Changing a minibinder against a FrmR family regulator

The target is a DNA-binding transcriptional regulator of the FrmR family, from Actinomycetes.

Target sequence: MAEPESARAALNRLKRARGQLDAVIRMVEEGQDCESTVTQLAAVSKALDRAGFTLISSGLRECLADGVDGEAKEDSLKRLEKVFLSLA

Starting binder sequence: SPEERRRRREEVLAEIEEIKEQIKGVAPAAFDPNLDAETRAENEAILDELRERARRIKEDTADDPGAQMQAEHLGNLIDGLFQMFAIMR

Backbone model:
Amino acid sequence: MAEPESARAALNRLKRARGQLDAVIRMVEEGQDCESTVTQLAAVSKALDRAGFTLISSGLRECLADGVDGEAKEDSLKRLEKVFLSLA
Amino acid sequence: SPEERRRRREEVLAEIEEIKEQIKGVAPAAFDPNLDAETRAENEAILDELRERARRIKEDTADDPGAQMQAEHLGNLIDGLFQMFAIMR
Repeated sequence: MAEPESARAALNRLKRARGQLDAVIRMVEEGQDCESTVTQLAAVSKALDRAGFTLISSGLRECLADGVDGEAKEDSLKRLEKVFLSLA
Repeated sequence: SPEERRRRREEVLAEIEEIKEQIKGVAPAAFDPNLDAETRAENEAILDELRERARRIKEDTADDPGAQMQAEHLGNLIDGLFQMFAIMR
């Protein structure tokens, strides 16, 4: 259950980002001005970042709540750290 | 002048990279289950300073959408690390 709810939150953020990206694509197709288009693209980028942090946050909460032993927990936290750095 | 604009842009991009490297330097602490409260506070203070620098870059680059996007990204990374610190607390 926790896994489906975590996936749902991230999925909803991704779906929102997709809708925003569709709008940017239409702006480009219509030849709208560069500043307006890039401003909207920046909103998409922000939404994608937040979706990524939602996934990392969900993984982090899972690591801390599940009673996993210290070695397995530290391995999982190291993996989450690497994922965070890949978003940098 | 064109040369002043180019030099200023290069300085901004260099500061963005420096901030990004410092963010990466803080990241291990945000995922460390054994971090003491004093060290956490020190790293969070570093993040506060980096957030202010990124905000200033955004203010100073209103006419440069690329720099704006990069500065916004830095802010998002910093907010993400604060969130990780809060969860680990």

All structures and binding outcomes here are computed predictions, not laboratory measurements.

1. The first variant makes two changes to the starting binder, K20R and M84Y. K20, in helix 1, has no steady target contact, while M84, in helix 3, packs against target I56 and L60. The predicted effect on binding is favorable, and this variant becomes the running best. Y84 keeps both contacts, adds target S57 and F84, and hydrogen-bonds to the backbone of target F53. R20 only grazes target A88. A ring with a polar tip plausibly suits this mostly hydrophobic patch, though the two changes are not tested apart.

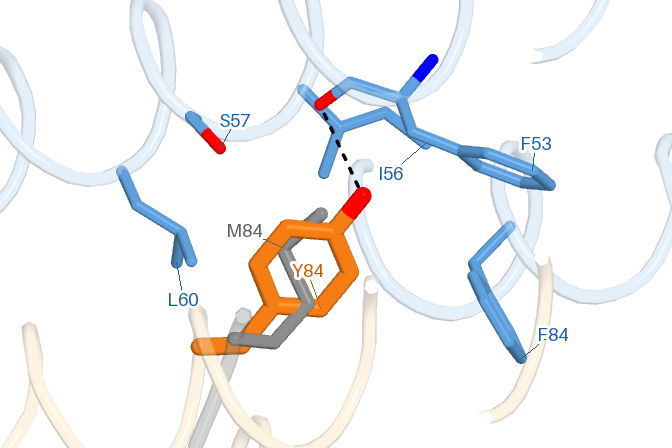
M84Y beside target F53, I56, S57, L60 and F84, with the old side chain in gray, the new one in orange and target residues in blue. Each close-up shows one of several predicted models, with close polar atoms joined by dashes; only those that persist from model to model count as bonds in the text.

2. R20Y, M69S and L81Y alter the residue grazing target A88 and two helix 3 residues that rest on target A42 and F84, respectively. If these changes are made, binding is likely to be much poorer, so the running best stays. Y20 packs and hydrogen-bonds at target A88, and Y81 still meets target F84, but S69 makes no steady contact. Binder I23 and K24 also lose their packing, suggesting that the bulkier rings disturb how helix 1 sits.

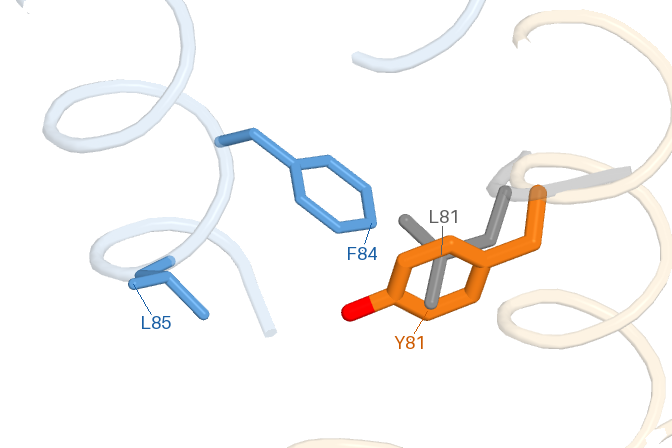
L81Y with target F84 and L85.

3. This variant combines R20M, L81A and M88I. R20 brushes target A88, L81 lies against target F84, and M88, near the end of helix 3, touches target L64 and L77. The prediction for this set: a large impairment, and it is dropped. M20 packs on target A88 and I88 keeps both leucine contacts, but A81 no longer reaches the target. Binder I23 also leaves target F84, so thinner hydrophobic cover of that ring is a likely contributor.

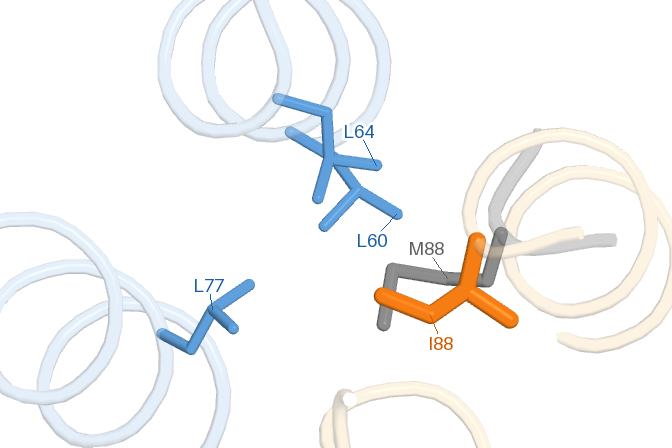
M88I with target L60, L64 and L77.

4. P65L, E72D and Q83E all fall in helix 3. P65 has no steady contact in the running best, E72 forms a salt bridge with target K46, and Q83 hydrogen-bonds to target S57. Their predicted effect on binding is favorable, and all three join K20R and M84Y in the running best. E83 keeps the hydrogen bond and adds a salt bridge to target R61, D72 preserves the bridge to K46, and L65 lightly touches target V38 and A42. The extra charge pair may help, as may removing a proline from a helix, although binder K58 now lies near the like-charged target K46.

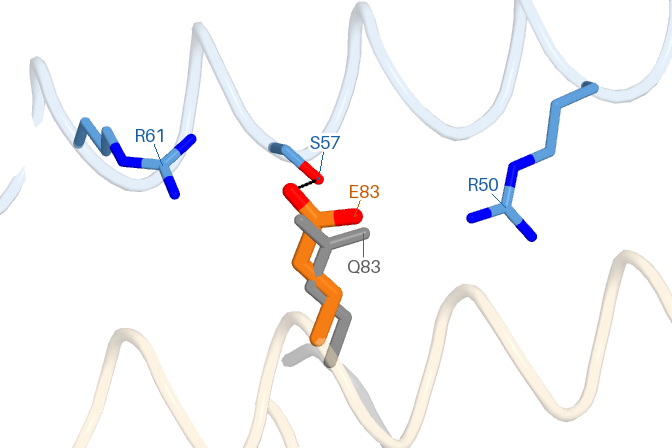
Q83E with target R50, S57 and R61.

5. L81F, I87T and M88V alter the far end of helix 3. L81 contacts target F84, I87 covers target S57, L60 and R61, and M88 covers target L60, L64 and L77. With these changes, binding is expected to be far poorer, and none is kept. F81 still meets target F84, but T87 merely skims target R61 and V88 target L64. The shorter, branched side chains appear unable to span this leucine-rich surface.

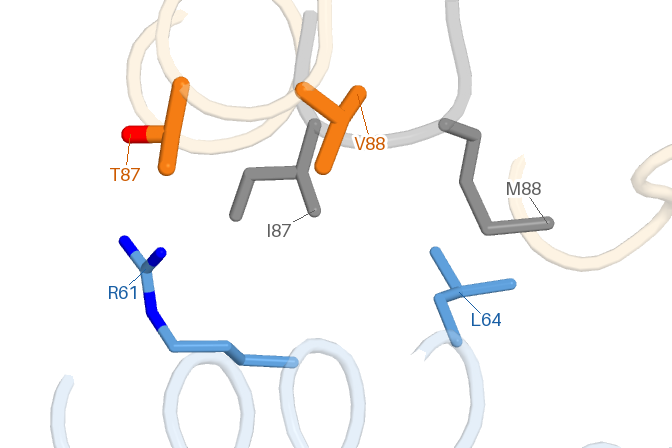
M88V and I87T with target R61 and L64, the old binder laid onto the new pose.

6. F31T and D79E are tried together. F31, in helix 1, nestles among target I56, L60, L80, E81 and F84, while D79, in helix 3, hardly reaches target R50. The computed result: a large loss of binding, leaving the running best in place. The binder adopts a different pose, with T31 touching only target L60 and F84, and E79 lying against target V83. Threonine probably cannot fill the space that the phenyl ring occupies.

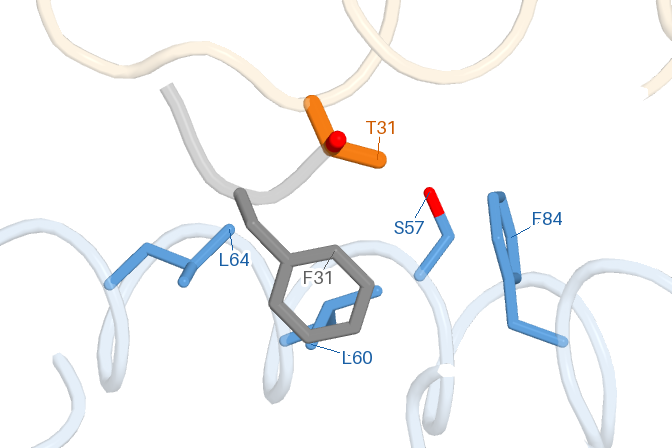
F31T with target S57, L60, L64 and F84, the old binder laid onto the new pose.

7. The changes here are R20K, Q68R and L77I. R20 now rests on target A88, Q68 has no steady partner, and binder L77, in helix 3, packs against target F53, F84 and A88. The predicted effect on binding is detrimental, and the variant is set aside. I77 keeps all three partners, while neither K20 nor R68 holds a contact. Binder I23 and K24 lose their packing too, so a looser helix 1 may be responsible, though its cause is unclear.

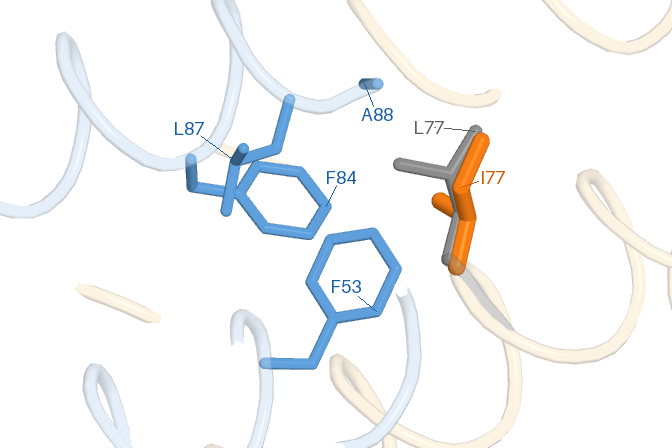
L77I with target F53, F84, L87 and A88.

8. F31Y, L81N and M88L change three hydrophobic residues: F31 in its five-residue pocket, L81 on target F84, and M88 on target L60, L64 and L77. If they are made, binding is likely to be much poorer, so the running best is retained. Y31 loses target L60, L88 keeps only target L64, and N81 places an amide against target F84. Reduced packing and added polar groups on a nonpolar surface could both be costly.

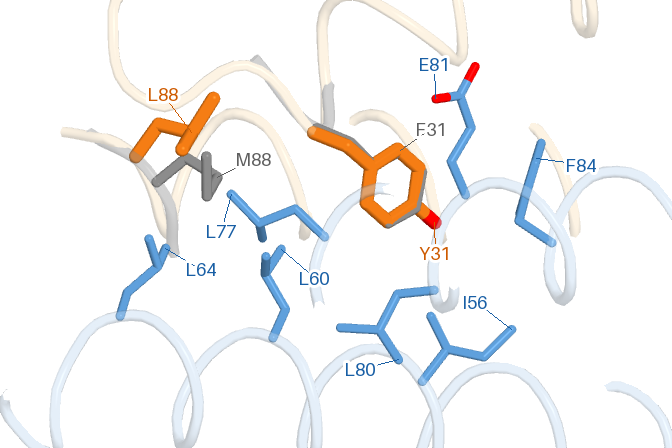
F31Y and M88L with target I56, L60, L64, L77, L80, E81 and F84.

9. F31L replaces the same pocket-filling ring, and G80P replaces a helix 3 glycine that just brushes target R50. The forecast for this pair: a severe impairment, and it is discarded. L31 touches only target E81, while P80 presses against target F53 and I56. Leucine seems to leave the pocket underfilled, and a mid-helix proline may strain the backbone, so either could explain the result.

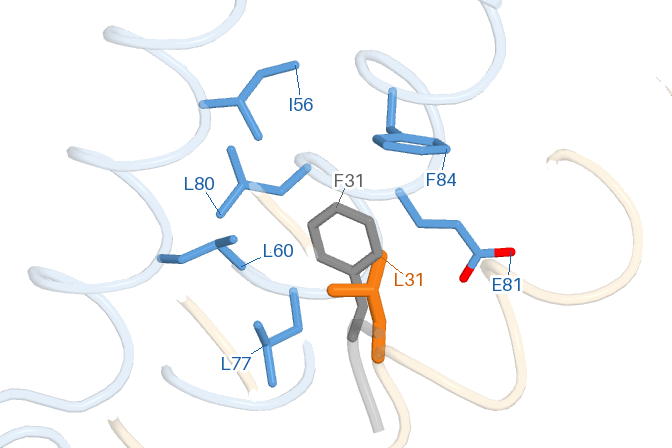
F31L with target I56, L60, L77, L80, E81 and F84.

10. L65P and E83Q restore two starting residues, and Y84F removes a hydroxyl. L65 grazes target V38 and A42, E83 bonds with target S57 and R61, and Y84 combines packing with its hydrogen bond to the target F53 backbone. The modelled effect on binding is detrimental, and the changes are not kept. P65 packs on target E35 and V38, Q83 retains only target S57, and the new phenylalanine packs well but cannot make the hydrogen bond. Binder D72 also loses its bridge to target K46, so several polar losses may add up.

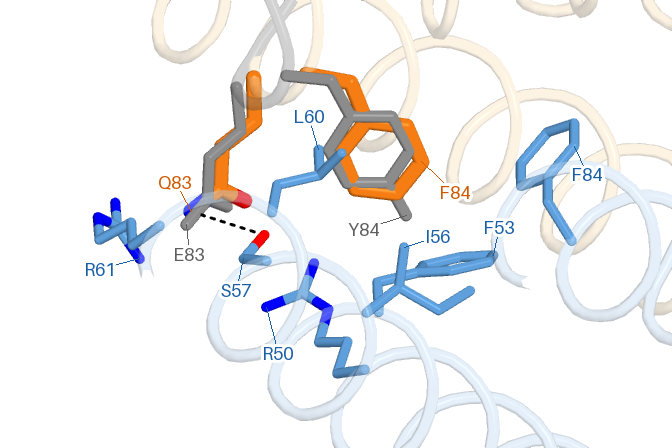
Y84F and E83Q with target R50, F53, I56, S57, L60, R61 and F84.

11. I23T alters a helix 1 residue that leans on target F84, and E83D shortens the acid paired with target S57 and R61. With both made, binding is likely to be comparable, and the running best stands. T23 has no steady contact, and D83 forms a salt bridge with target R50 instead. The I23 contact appears dispensable, and one arginine may substitute for the other, although opposing effects could be canceling.

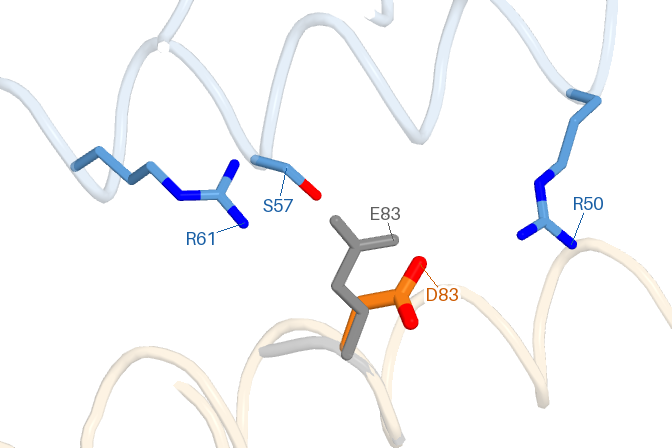
E83D with target R50, S57 and R61.

12. D72E and Y84M return two positions to their starting residues. D72 pairs with target K46, and Y84 contacts target F53, I56, S57, L60 and F84. The expected result: weaker binding, so D72 and Y84 remain. E72 keeps the salt bridge, but M84 loses both the backbone hydrogen bond and the packing on target F84. Since the charge pair survives, losing the tyrosine is the likelier cause.

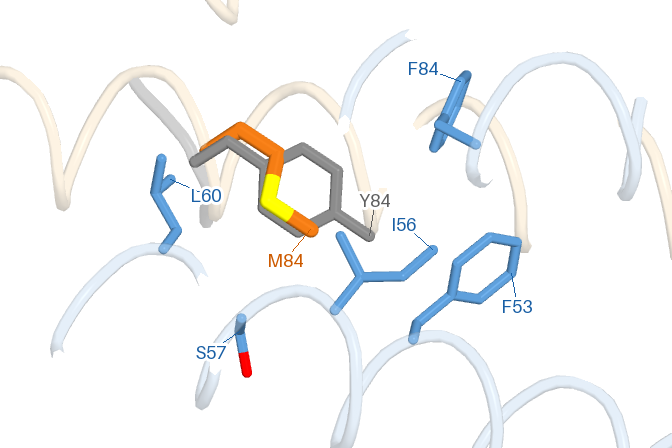
Y84M with target F53, I56, S57, L60 and F84.

13. D72S and Y84K change the same two residues, the partner of target K46 and the ring beside target I56 and L60. The predicted effect on binding is strongly detrimental, and neither is carried forward. S72 forms no salt bridge and scarcely touches K46. K84 hydrogen-bonds to target S57 and the F53 backbone but misses target F84. Those bonds apparently cannot offset a lost charge pair and a charge placed among hydrophobic residues.

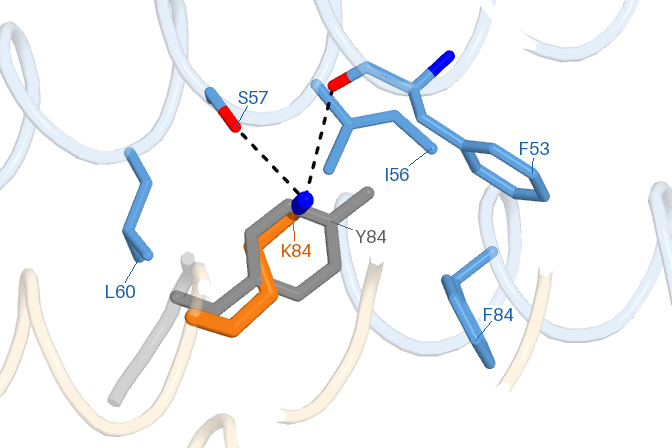
Y84K with target F53, I56, S57, L60 and F84.

14. This variant carries P28R, D72V and Y84M. P28, in helix 1, packs on target E81, while D72 and Y84 hold the contacts just described. If these changes are made, binding is likely to be far poorer, and the running best is unchanged. R28 only grazes target E81, V72 has no steady contact, and M84 again lacks the tyrosine's hydrogen bond and its contact with target F84. The drop exceeds that of variant 12, which also has M84, pointing to a further cost at position 28, 72 or both.

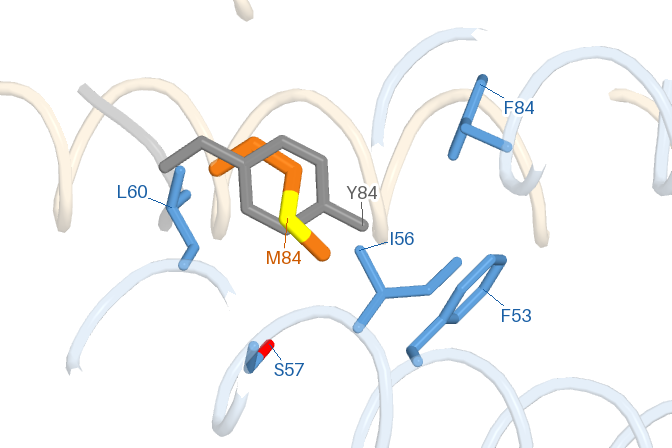
Y84M, as modelled in this variant, with target F53, I56, S57, L60 and F84.

15. A27F, L81H and I87E replace two residues that touch target F84, A27 in helix 1 and L81 in helix 3, along with I87, which covers target S57, L60 and R61. The prediction here: a major impairment, and the variant is dropped. The model cannot place the binder with confidence, so no new contacts can be read. Crowding at position 27 and polar groups at two hydrophobic positions are possible reasons.

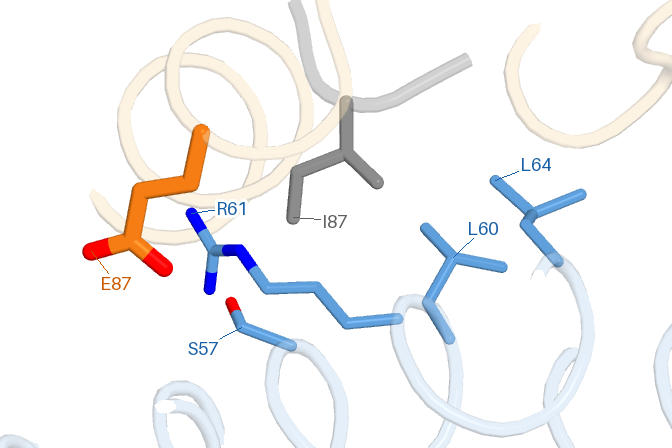
I87E with target S57, L60, R61 and L64, the variant laid onto the earlier design's pose.

16. P33A, H73D and N76E alter a loop and the middle of helix 3. P33 rests on target L77. H73 and N76 both hydrogen-bond to target D49 and pack on target F53, and they also bond to the backbone of target L87 and K46, respectively. The computed effect on binding is strongly detrimental, and none is kept. The pose shifts, with A33 against target K73, D73 bridging to target K46 and R50, and E76 to target R13 and R16. Both acids are probably repelled by target D49, and their new salt bridges do not appear to compensate.

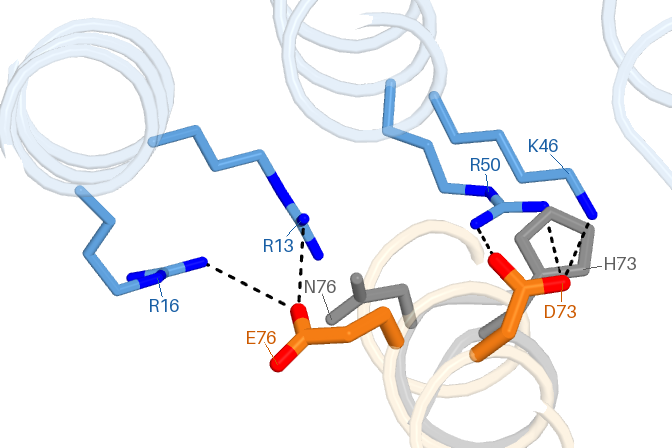
H73D and N76E with target R13, R16, K46 and R50, the old binder laid onto the new pose.

The best design overall is variant 4, which carries K20R, P65L, E72D, Q83E and M84Y. It has a confidently modelled interface and is predicted to bind far better than the starting binder.

Final binder sequence: SPEERRRRREEVLAEIEEIREQIKGVAPAAFDPNLDAETRAENEAILDELRERARRIKEDTADDLGAQMQADHLGNLIDGLFEYFAIMR

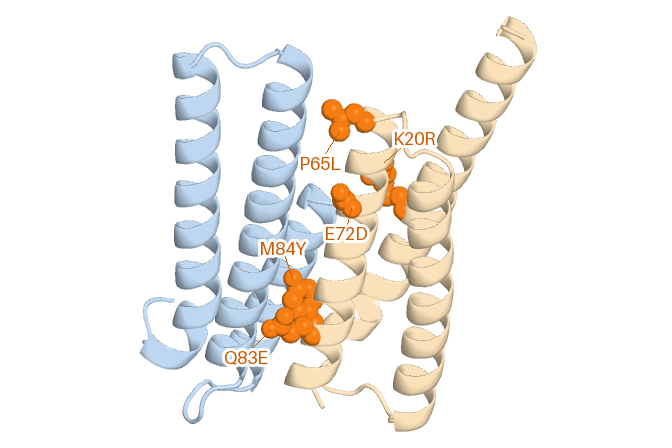
The whole final complex, with the target in pale blue, the binder in pale orange and the side chains that differ from the start as orange spheres.

The predictions favor a binder that covers the target's hydrophobic face, formed by F53, I56, L60, L64, L77, L80 and F84, using helices 1 and 3. On the binder, they favor phenylalanine at 31, leucines at 77 and 81, isoleucine at 87 and a long methionine at 88. Position 84 does best with tyrosine, which offers both a ring for packing and a hydrogen bond to the target backbone.

Around this core, the predictions favor an acid at binder position 72 for target K46, an acid at 83 for target R61 or R50, and neutral hydrogen-bonding residues at 73 and 76 for target D49. They disfavor shrinking the core side chains, putting polar or charged groups in their place, and setting acids opposite D49. Added bulk at 27 or 81 and proline at 80 also appear only in variants predicted to bind much worse. Because every variant combines changes, these preferences are firmer as a pattern than for any single position.